A lone valine sits between two glutamates on a loop of this GNAT family acetyltransferase from Bacillota, a small greasy spot in acidic surroundings. The starting nanobody was modelled against that loop and the strands and helices nearby. Every structure and binding effect described here was computed, and none was measured.

Target sequence: MEDIMIRRFKVEDAKEGSALIKRTLYEVNSKDYEDRFLEDSSIQLSENDLIERAEKNNYYICEENEKIVGIGGIGSYCGKEDEAYIMSVFVLPEYIGKGIGRNIVETLEKDEYALRGNRIEVASSITAVGFYKEMGYRFKNNDSRLNEVEQNYRMEKFLK

Starting nanobody: EVQLVESGGGLVQTGGSLRLSCTASGSLDDFRSMGWYRQVPGTQYELVAGISRDYITYYEDSVKGRFTISRDNAKNTLYLQMNSLKPEDTGMYYCAGEDPDGEYKSWGQGTQVTVSS

Folding the sequences together gives this model.
Amino acid sequence: MEDIMIRRFKVEDAKEGSALIKRTLYEVNSKDYEDRFLEDSSIQLSENDLIERAEKNNYYICEENEKIVGIGGIGSYCGKEDEAYIMSVFVLPEYIGKGIGRNIVETLEKDEYALRGNRIEVASSITAVGFYKEMGYRFKNNDSRLNEVEQNYRMEKFLK
Amino acid sequence: EVQLVESGGGLVQTGGSLRLSCTASGSLDDFRSMGWYRQVPGTQYELVAGISRDYITYYEDSVKGRFTISRDNAKNTLYLQMNSLKPEDTGMYYCAGEDPDGEYKSWGQGTQVTVSS
């Protein structure tokens, strides 16, 4: 049985993490998004961008045999102390369907950012809506329209 | 209640460049997304470029490859770099930030961009 571990992101993970995100964008999200959107998104999730995000937020990685197979982050929602925001949840394409995404989100839901409030928001890709529904998230304000700027859906979960 | 102030507009010849700035009185991270909108008098506001808190960007087709949106959180400033300008880009440009609940936008007062032939 392979060793699977979720731990806090370190600066040394940034290169492999960025490569994982790029790969998943092009191999998984490409069925719901045009190439120009994917290219723009991958440019904005570079190695340095991950380092900067992890300095301001709590990022986690999932490892299997020292290989990064998943990533996810959590922070405050728009500066609000009692609301959390899940960001950058990606799983390598060949590892999808093995419960890694669930384990990552469950870890994020136990993070200090999630526990100090009662609401978690996520901006779900078109691709990931079904996954977040299974995790107990619902469309914010029952609004299932695609967000004009982000090309995604706003979903939320209340912890209490 | 966050104030947004645009600057950098002006008159420029076709093919020229301008860089618009939008400085916020508070943190840009207080918005769930921000964007640049433009309006020719008598028309609807048109989203030109947008950027989310996750730095995911959107561009209207007519400006792709010519315009670049970016943000500098340390200076609480949103930018729009506008290259290869065309007369069709003429209009009043507004910076806007979407509130966390998605119910309204905070708008600046606008900056005029005029592109001459």
């Amino acid at each position: 049985m392979e060793d699977i571990m979720i731990r806090r992101f370190k600066v040394e993970d940034a290169k492999e993490g960025s490569a994982l995100i790029k790969r998943t964008l092009y191999e998984v999200n490409s069925k719901d998004y045009e190439d120009r959107f994917l290219e723009d998104s991958s440019i904005q999730l570079s190695e340095n961008d991950l380092i900067e995000r992890a300095e301001k937020n709590n990022y986690y990685i999932c490892e299997e045999n020292e290989k990064i197979v998943g990533i996810g982050g959590i922070g405050s929602y728009c500066g609000k102390e009692d609301e959390a925001y899940i960001m950058s949840v990606f799983v390598l394409p060949e590892y999808i369907g093995k419960g890694i995404g669930r384990n990552i989100v469950e870890t994020l839901e136990k993070d200090e950012y999630a526990l100090r409030g009662n609401r978690i928001e996520v901006a779900s890709s078109i691709t990931a809506v079904g996954f977040y529904k299974e995790m107990g998230y619902r469309f914010k304000n029952n609004d299932s329209r695609l967000n004009e700027v982000e090309q995604n859906y706003r979903m939320e979960k209340f912890l209490k | 209640e966050v104030q947004l102030v645009e600057s950098g507009g002006g008159l420029v010849q076709t093919g020229g460049s301008l860089r618009l700035s939008c400085t916020a009185s508070g943190s840009l991270d207080d918005f769930r997304s921000m964007g640049w909108y433009r309006q020719v008098p008598g028309t609807q506001y048109e989203l030109v470029a947008g950027i989310s808190r996750d730095y995911i960007t959107y561009y209207e087709d007519s400006v792709k490859g010519r315009f670049t949106i970016s943000r500098d959180n340390a200076k609480n400033t949103l930018y729009l770099q506008m290259n290869s300008l065309k007369p069709e880009d003429t209009g009043m440009y507004y910076c806007a930030g979407e509130d966390p609940d998605g119910e309204y936008k905070s708008w600046g007062q606008g900056t005029q961009v005029t592109v001459s032939s």

A script made each candidate by changing the incumbent, the best design up to that point. Changes were carried forward only when a candidate replaced it.

## Candidate 1: D29F+D101S

Binder D29, in CDR1, grazed target C78 and G79, while D101, in CDR3, formed a salt bridge with target K140. The candidate's predicted affinity fell below the incumbent's. No reliable pose emerged. Losing the salt bridge may have hurt, but so may the bulky new phenylalanine.

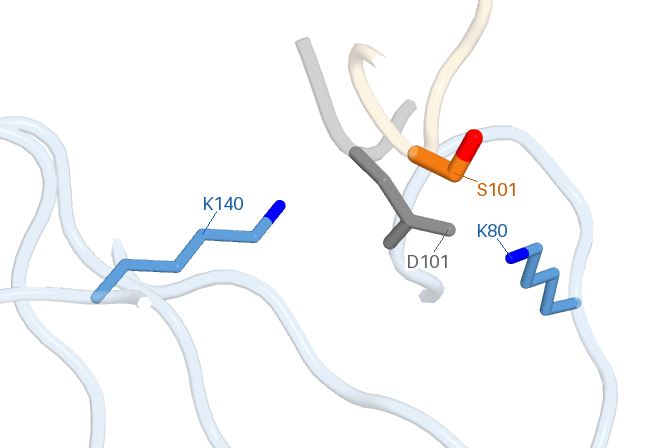
D101S near target K80 and K140, with the old side chain gray, the new one orange and target residues blue. In every panel, a dashed line is a polar contact in that particular model; some don't hold up in repeat predictions, and the text doesn't count them.

## Candidate 2: D29I+D54L

This pair changed the peripheral D29 along with CDR2's D54, which made a salt bridge and backbone hydrogen bond with target R53, and both packed against and hydrogen-bonded to target Y85. The changes were predicted to leave the nanobody less able to bind. Its placement was uncertain. Leucine cannot reproduce a carboxylate's polar contacts, and presumably nothing here made up for them.

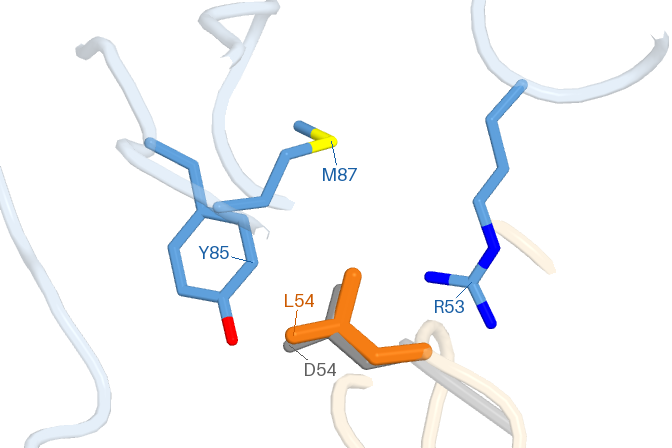
D54L laid onto the earlier pose, beside target R53, Y85 and M87.

## Candidate 3: D30H+R32Y

In CDR1, D30 brushed target C78 and G79. Binder R32 lay against target R154, close to its positive charge and that of K140. With both changes, the modelled binder appeared to hold on about as tightly, and the incumbent stayed.

H30 skimmed target C78, while Y32 packed against target Y77, E150 and R154 and hydrogen-bonded to the last two. However, binder D54 lost its contacts with target Y85, so gains and losses may have cancelled.

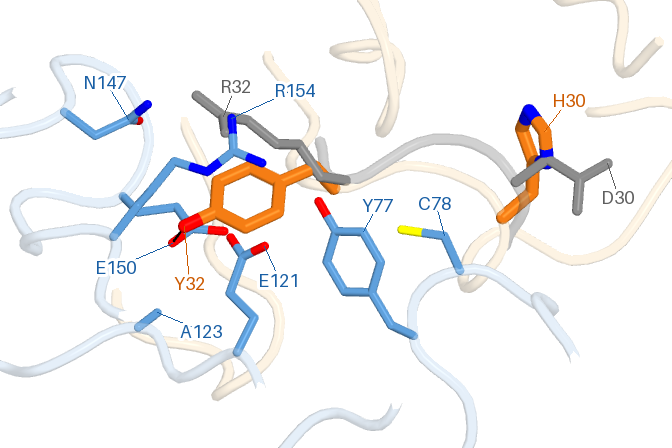
D30H+R32Y with target residues including Y77, C78, E150 and R154.

## Candidate 4: D29N+D30N

Both CDR1 aspartates, which only just reached target C78 and G79, became neutral amides. The computed verdict was that this destabilized binding. No dependable pose was found, and such light contacts do not explain the loss. Since asparagine roughly preserves size, charge or loop shape may have mattered.

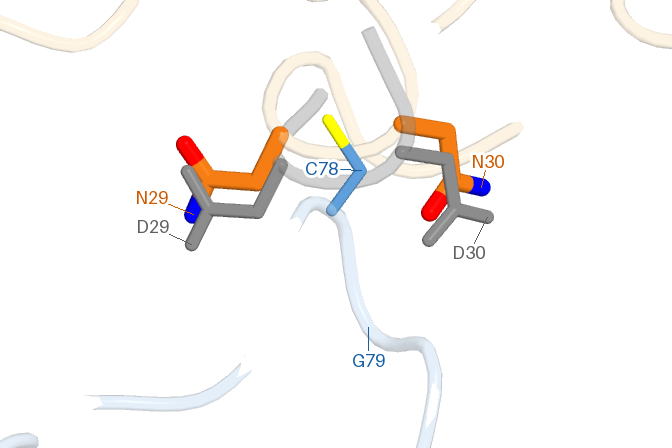
D29N+D30N beside target C78 and G79.

## Candidate 5: D29I+Y58I

Isoleucine replaced both binder D29, at the rim, and CDR2's Y58, which rested on target V149, the valine between the glutamates. Affinity was expected to sink below the incumbent's. The complex could not be modelled with confidence. A shorter, branched side chain might cover the valine less well than a ring, though D29I could also have been responsible.

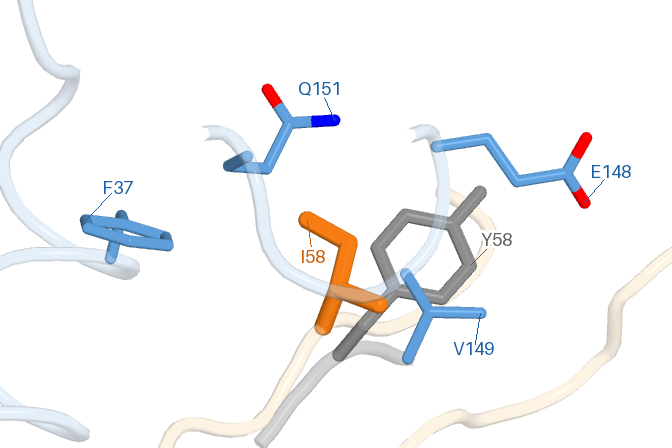
Y58I with target F37, E148, V149 and Q151.

## Candidate 6: D54T+T57I

Within CDR2, D54 engaged target R53 and Y85, and T57 lightly touched target D40 and Q44. The variant was predicted to be a poorer binder. It had no clear pose, but removing a charge and a hydroxyl from these positions plausibly cost polar interactions without adding useful packing.

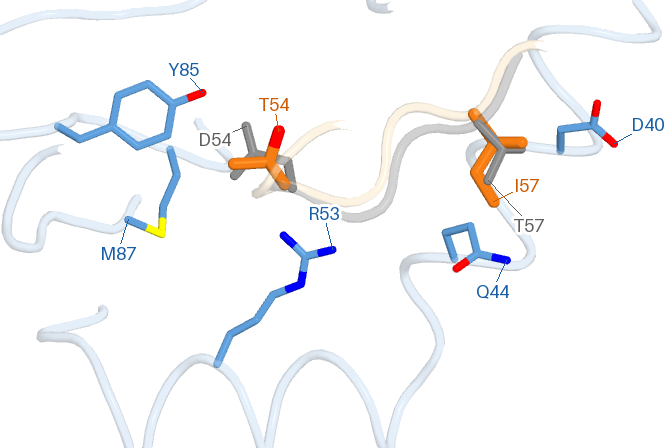
D54T+T57I laid onto the earlier pose, with target D40, Q44, R53, Y85 and M87.

## Candidate 7: Y55F+P100K

CDR2's Y55 leaned on target Q44 and R53. CDR3's P100 nestled against target Y77, C78 and K80, with backbone hydrogen bonds to Y77 and K140. With these changes, the binder appeared to bind less tightly in the prediction, and its position was unresolved. Swapping a rigid proline for a flexible positive side chain near two target lysines is a likely cause, although it was not tested alone.

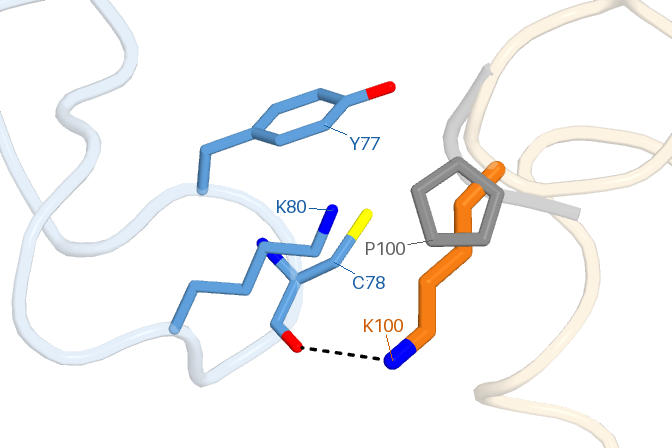
P100K beside target Y77, C78 and K80.

## Candidate 8: R32E+Y58M

The charge of binder R32 was reversed next to target K140 and R154, and methionine replaced the Y58 ring on target V149. The pair was computed to destabilize binding, with no trustworthy pose. Reversal could have eased one repulsion while creating another, because target E121 and E150 also lay nearby. The lost ring may have contributed too.

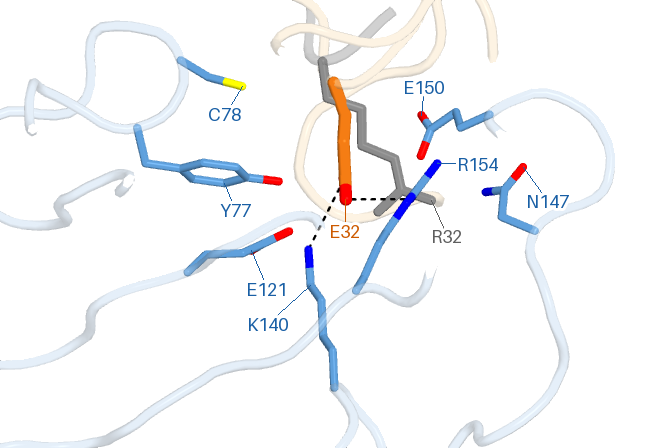
R32E among target residues including E121, K140, E150 and R154.

## Candidate 9: S33T

CDR1's S33, which touched target V149, gained a methyl group. Predicted affinity rose far above the incumbent's, and S33T was carried forward.

T33 packed against both V149 and E150 of the target, and neighboring binder R32 gained a hydrogen bond to target Y77. Threonine keeps serine's hydroxyl while adding a little bulk, so it probably filled a small gap and may have steadied the loop.

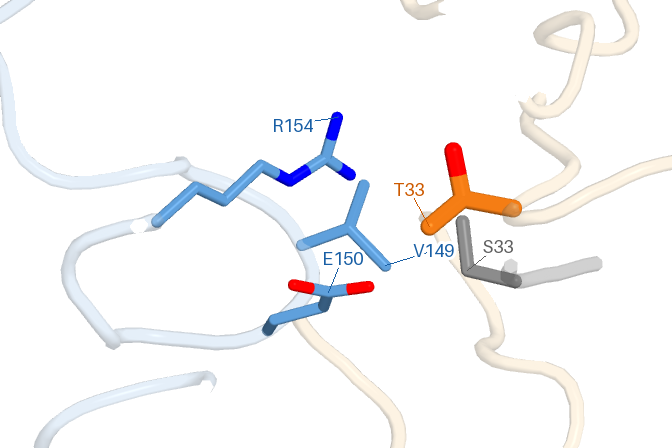
S33T with target V149, E150 and R154.

## Candidate 10: R32N+I56M

In the new incumbent, R32 hydrogen-bonded to target Y77, lay against Y77 and R154, and formed salt bridges with E121 and E150. CDR2's I56 rested on target Q44. The changes were expected to leave the nanobody far less able to bind. No convincing pose remained. Asparagine lacks the reach and charge to bridge those glutamates, a plausible explanation, though I56M's share is unknown.

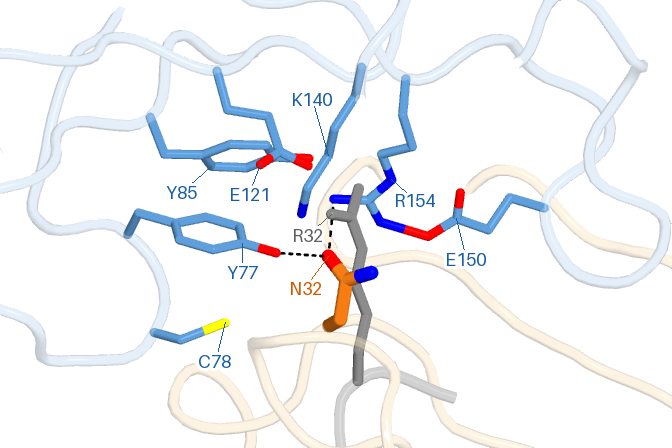
R32N among target residues including Y77, E121, E150 and R154.

## Candidate 11: T33L+T57Y

Two binder threonines were enlarged: T33, against target V149 and E150, and T57, just within reach of target D40. The modelled binder appeared to bind far less tightly and could not be placed reliably. Either larger side chain may have crowded the interface.

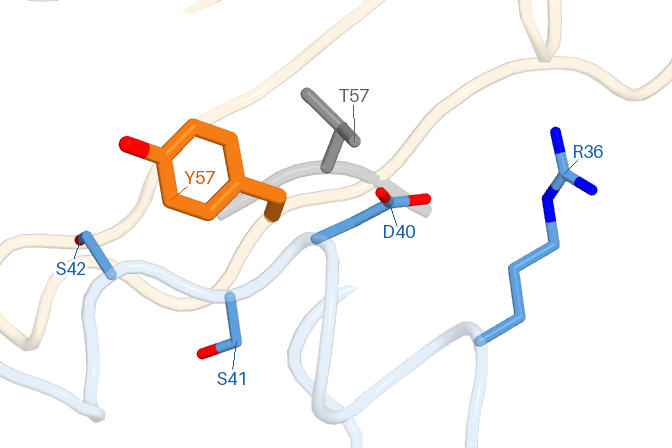
T57Y near target R36, D40, S41 and S42.

## Candidate 12: I56Y+D101V

Binder I56 contacted target Q44, and D101 now paired with target K80. The predicted verdict was strong destabilization of binding. Without a firm pose the cause stayed open: valine gave up a salt bridge, and tyrosine brought a hydroxyl that may have lacked a partner.

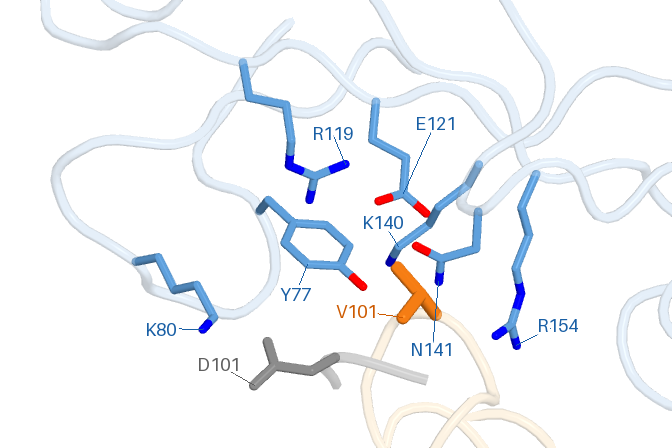
D101V laid onto the earlier pose, with target residues including K80, K140 and N141.

## Candidate 13: T33H+S52H

Histidines replaced T33, which sat against target V149 and E150, and CDR2's S52, which only grazed them. Computed affinity dropped far below the incumbent's.

H33 kept that packing and hydrogen-bonded to target E150. H52 hydrogen-bonded to target Y85 and touched A123 and E150. Meanwhile, binder R32 lost its hydrogen bond to target Y77, and framework L47 shifted from target E148 to V149. The rings may have won their contacts by displacing better ones.

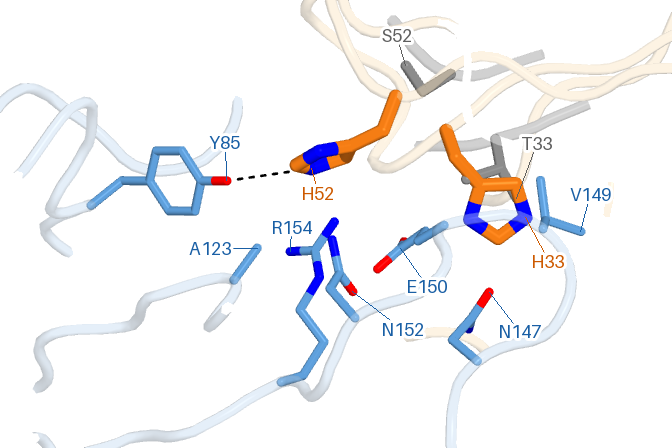
T33H+S52H with target residues including Y85, A123, V149 and E150.

## Candidate 14: D54L

Binder D54, salt-bridged to target R53, became leucine. This was predicted to leave the nanobody much less able to bind. No pose was well supported, but the simplest reading is that the salt bridge was lost without compensation.

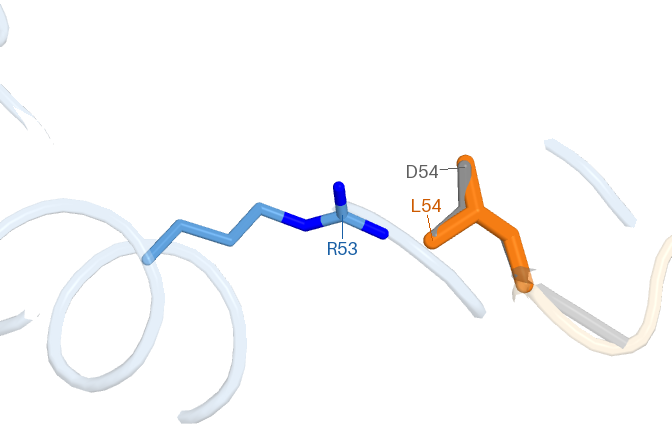
D54L laid onto the earlier pose, beside target R53.

## Candidate 15: Y55F+D101E

Binder Y55 by now only brushed target Q44, while D101 paired with target K80. With both changes, the modelled binder appeared to bind about as tightly, so the incumbent remained.

F55 had no consistent target contact. E101 kept the salt bridge and added a backbone hydrogen bond to target N141, and binder R32 picked up target C78. The tyrosine hydroxyl seemed dispensable, and the longer acid seemed to serve as well.

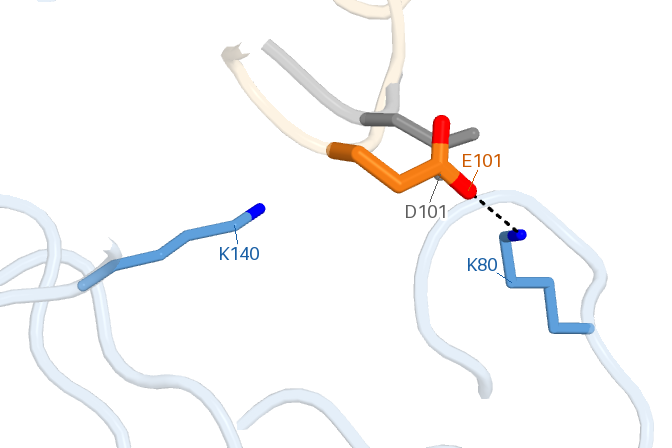
D101E with target K80 and K140.

## Candidate 16: Y59D+D101W

CDR2's Y59 lay against target R36, and binder D101 supplied the charge opposite target K80. Replacing them was computed to destabilize binding greatly.

The nanobody adopted a different pose. D59 made no lasting contact, and W101 lodged among target L25, N29, Y33, F37, S41, F90 and S125. Tryptophan may have favored this largely hydrophobic patch at the expense of the original interface.

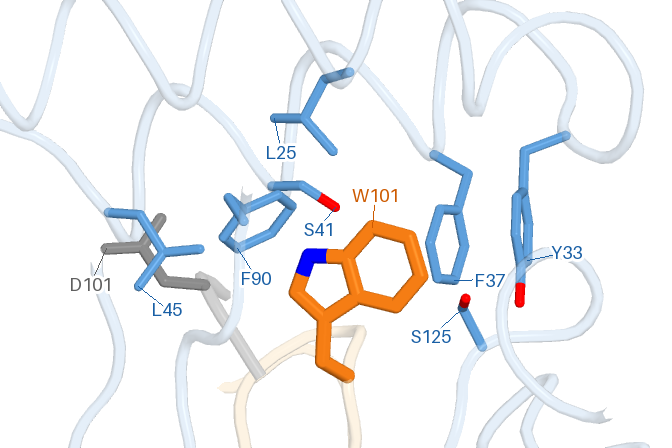
D101W with the old binder laid onto the new pose, among target residues including L25, Y33, F37 and F90.

## Candidate 17: D54L+I56F

Leucine replaced binder D54, the partner of target R53, and phenylalanine replaced I56 against target Q44. Predicted affinity climbed above the incumbent's, and both changes joined S33T.

L54 packed against target Y85 and made a backbone hydrogen bond to target R53, while F56 spread across target Q44, L45 and R53. Binder T57 gained hydrogen bonds to target Q44 and binder L47 reached target V149, although Y58 lost contact with target E148. D54L alone had fared badly on the same incumbent, so I56F made the difference, probably by seating CDR2 where packing could replace the salt bridge. I56F was never tried alone.

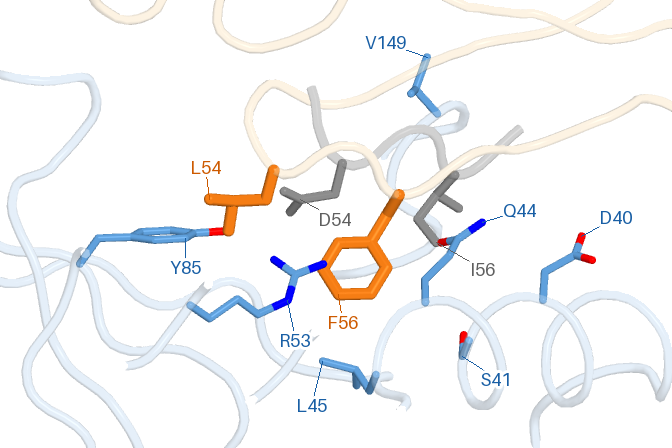
D54L+I56F with target residues including Q44, L45, R53 and Y85.

## Candidate 18: L28I+R53M

CDR1's L28 had no regular target contact, and the binder's own R53, in CDR2, touched target C78. The pair was predicted to leave the nanobody better able to bind, and both were kept.

I28 stayed out of contact, while M53 packed against target Y77, C78 and Y85. Binder R32 gained packing with target Y85, P100 with target K80, and D101 gained a backbone hydrogen bond to target N141. Flexible, nonpolar methionine plausibly suited this aromatic and sulfur-bearing surface, though an indirect effect of L28I cannot be excluded.

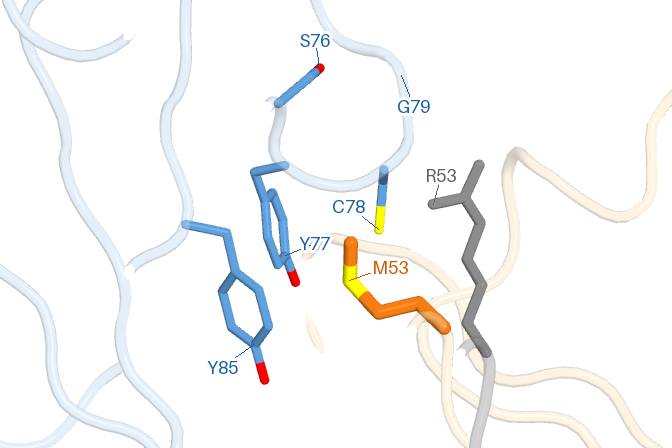
Binder R53M with target S76, Y77, C78, G79 and Y85.

## What the predictions favored

The best design carried L28I+S33T+R53M+D54L+I56F. It had a confidently modelled interface and was predicted to bind far better than the start.

Final nanobody: EVQLVESGGGLVQTGGSLRLSCTASGSIDDFRTMGWYRQVPGTQYELVAGISMLYFTYYEDSVKGRFTISRDNAKNTLYLQMNSLKPEDTGMYYCAGEDPDGEYKSWGQGTQVTVSS

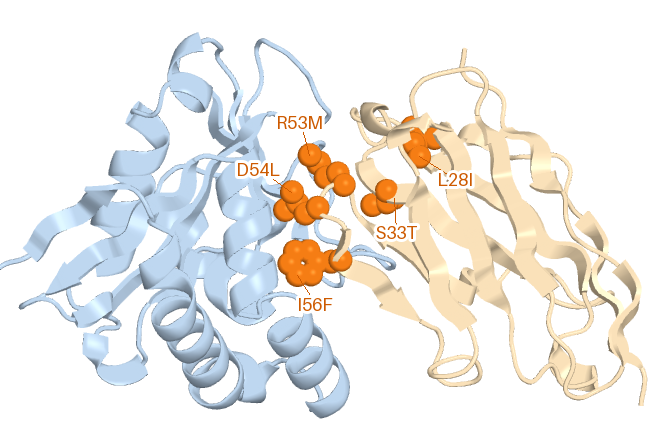
The final complex, with the target pale blue, the binder pale orange and side chains that differ from the start as orange spheres.

In CDR1, the predictions favored a small threonine at position 33 against target V149 and E150. Beside it, they favored a long, hydrogen-bonding side chain at 32. Arginine there ultimately reached target Y77, Y85, E121 and E150, and tyrosine was tolerated in one early pair.

In CDR2, they favored hydrophobic packing: methionine at 53 against target Y77, C78 and Y85, and leucine at 54 against target Y85 and M87, accompanied by phenylalanine at 56 against target Q44, L45 and R53. Binder T57 hydrogen-bonded to target Q44, while binder Y58 and L47 covered target V149.

In CDR3, the favored designs kept proline at 100 against the target's Y77 loop and an acid at 101. Salt bridges completed the final interface, joining binder D61, K64, E98 and K105 to target R36, D40, R154 and E148 respectively, though these binder positions were never varied.

The clearest thing to avoid was removing binder D54 without supporting packing. The predictions also disfavored candidates with bulky residues at binder positions 33, 52 or 57, shorter ones at 32, or the loss of D29, the rings at 58 and 59, the proline at 100 or the charge at 101. Those warnings came from paired changes, so each is less certain on its own.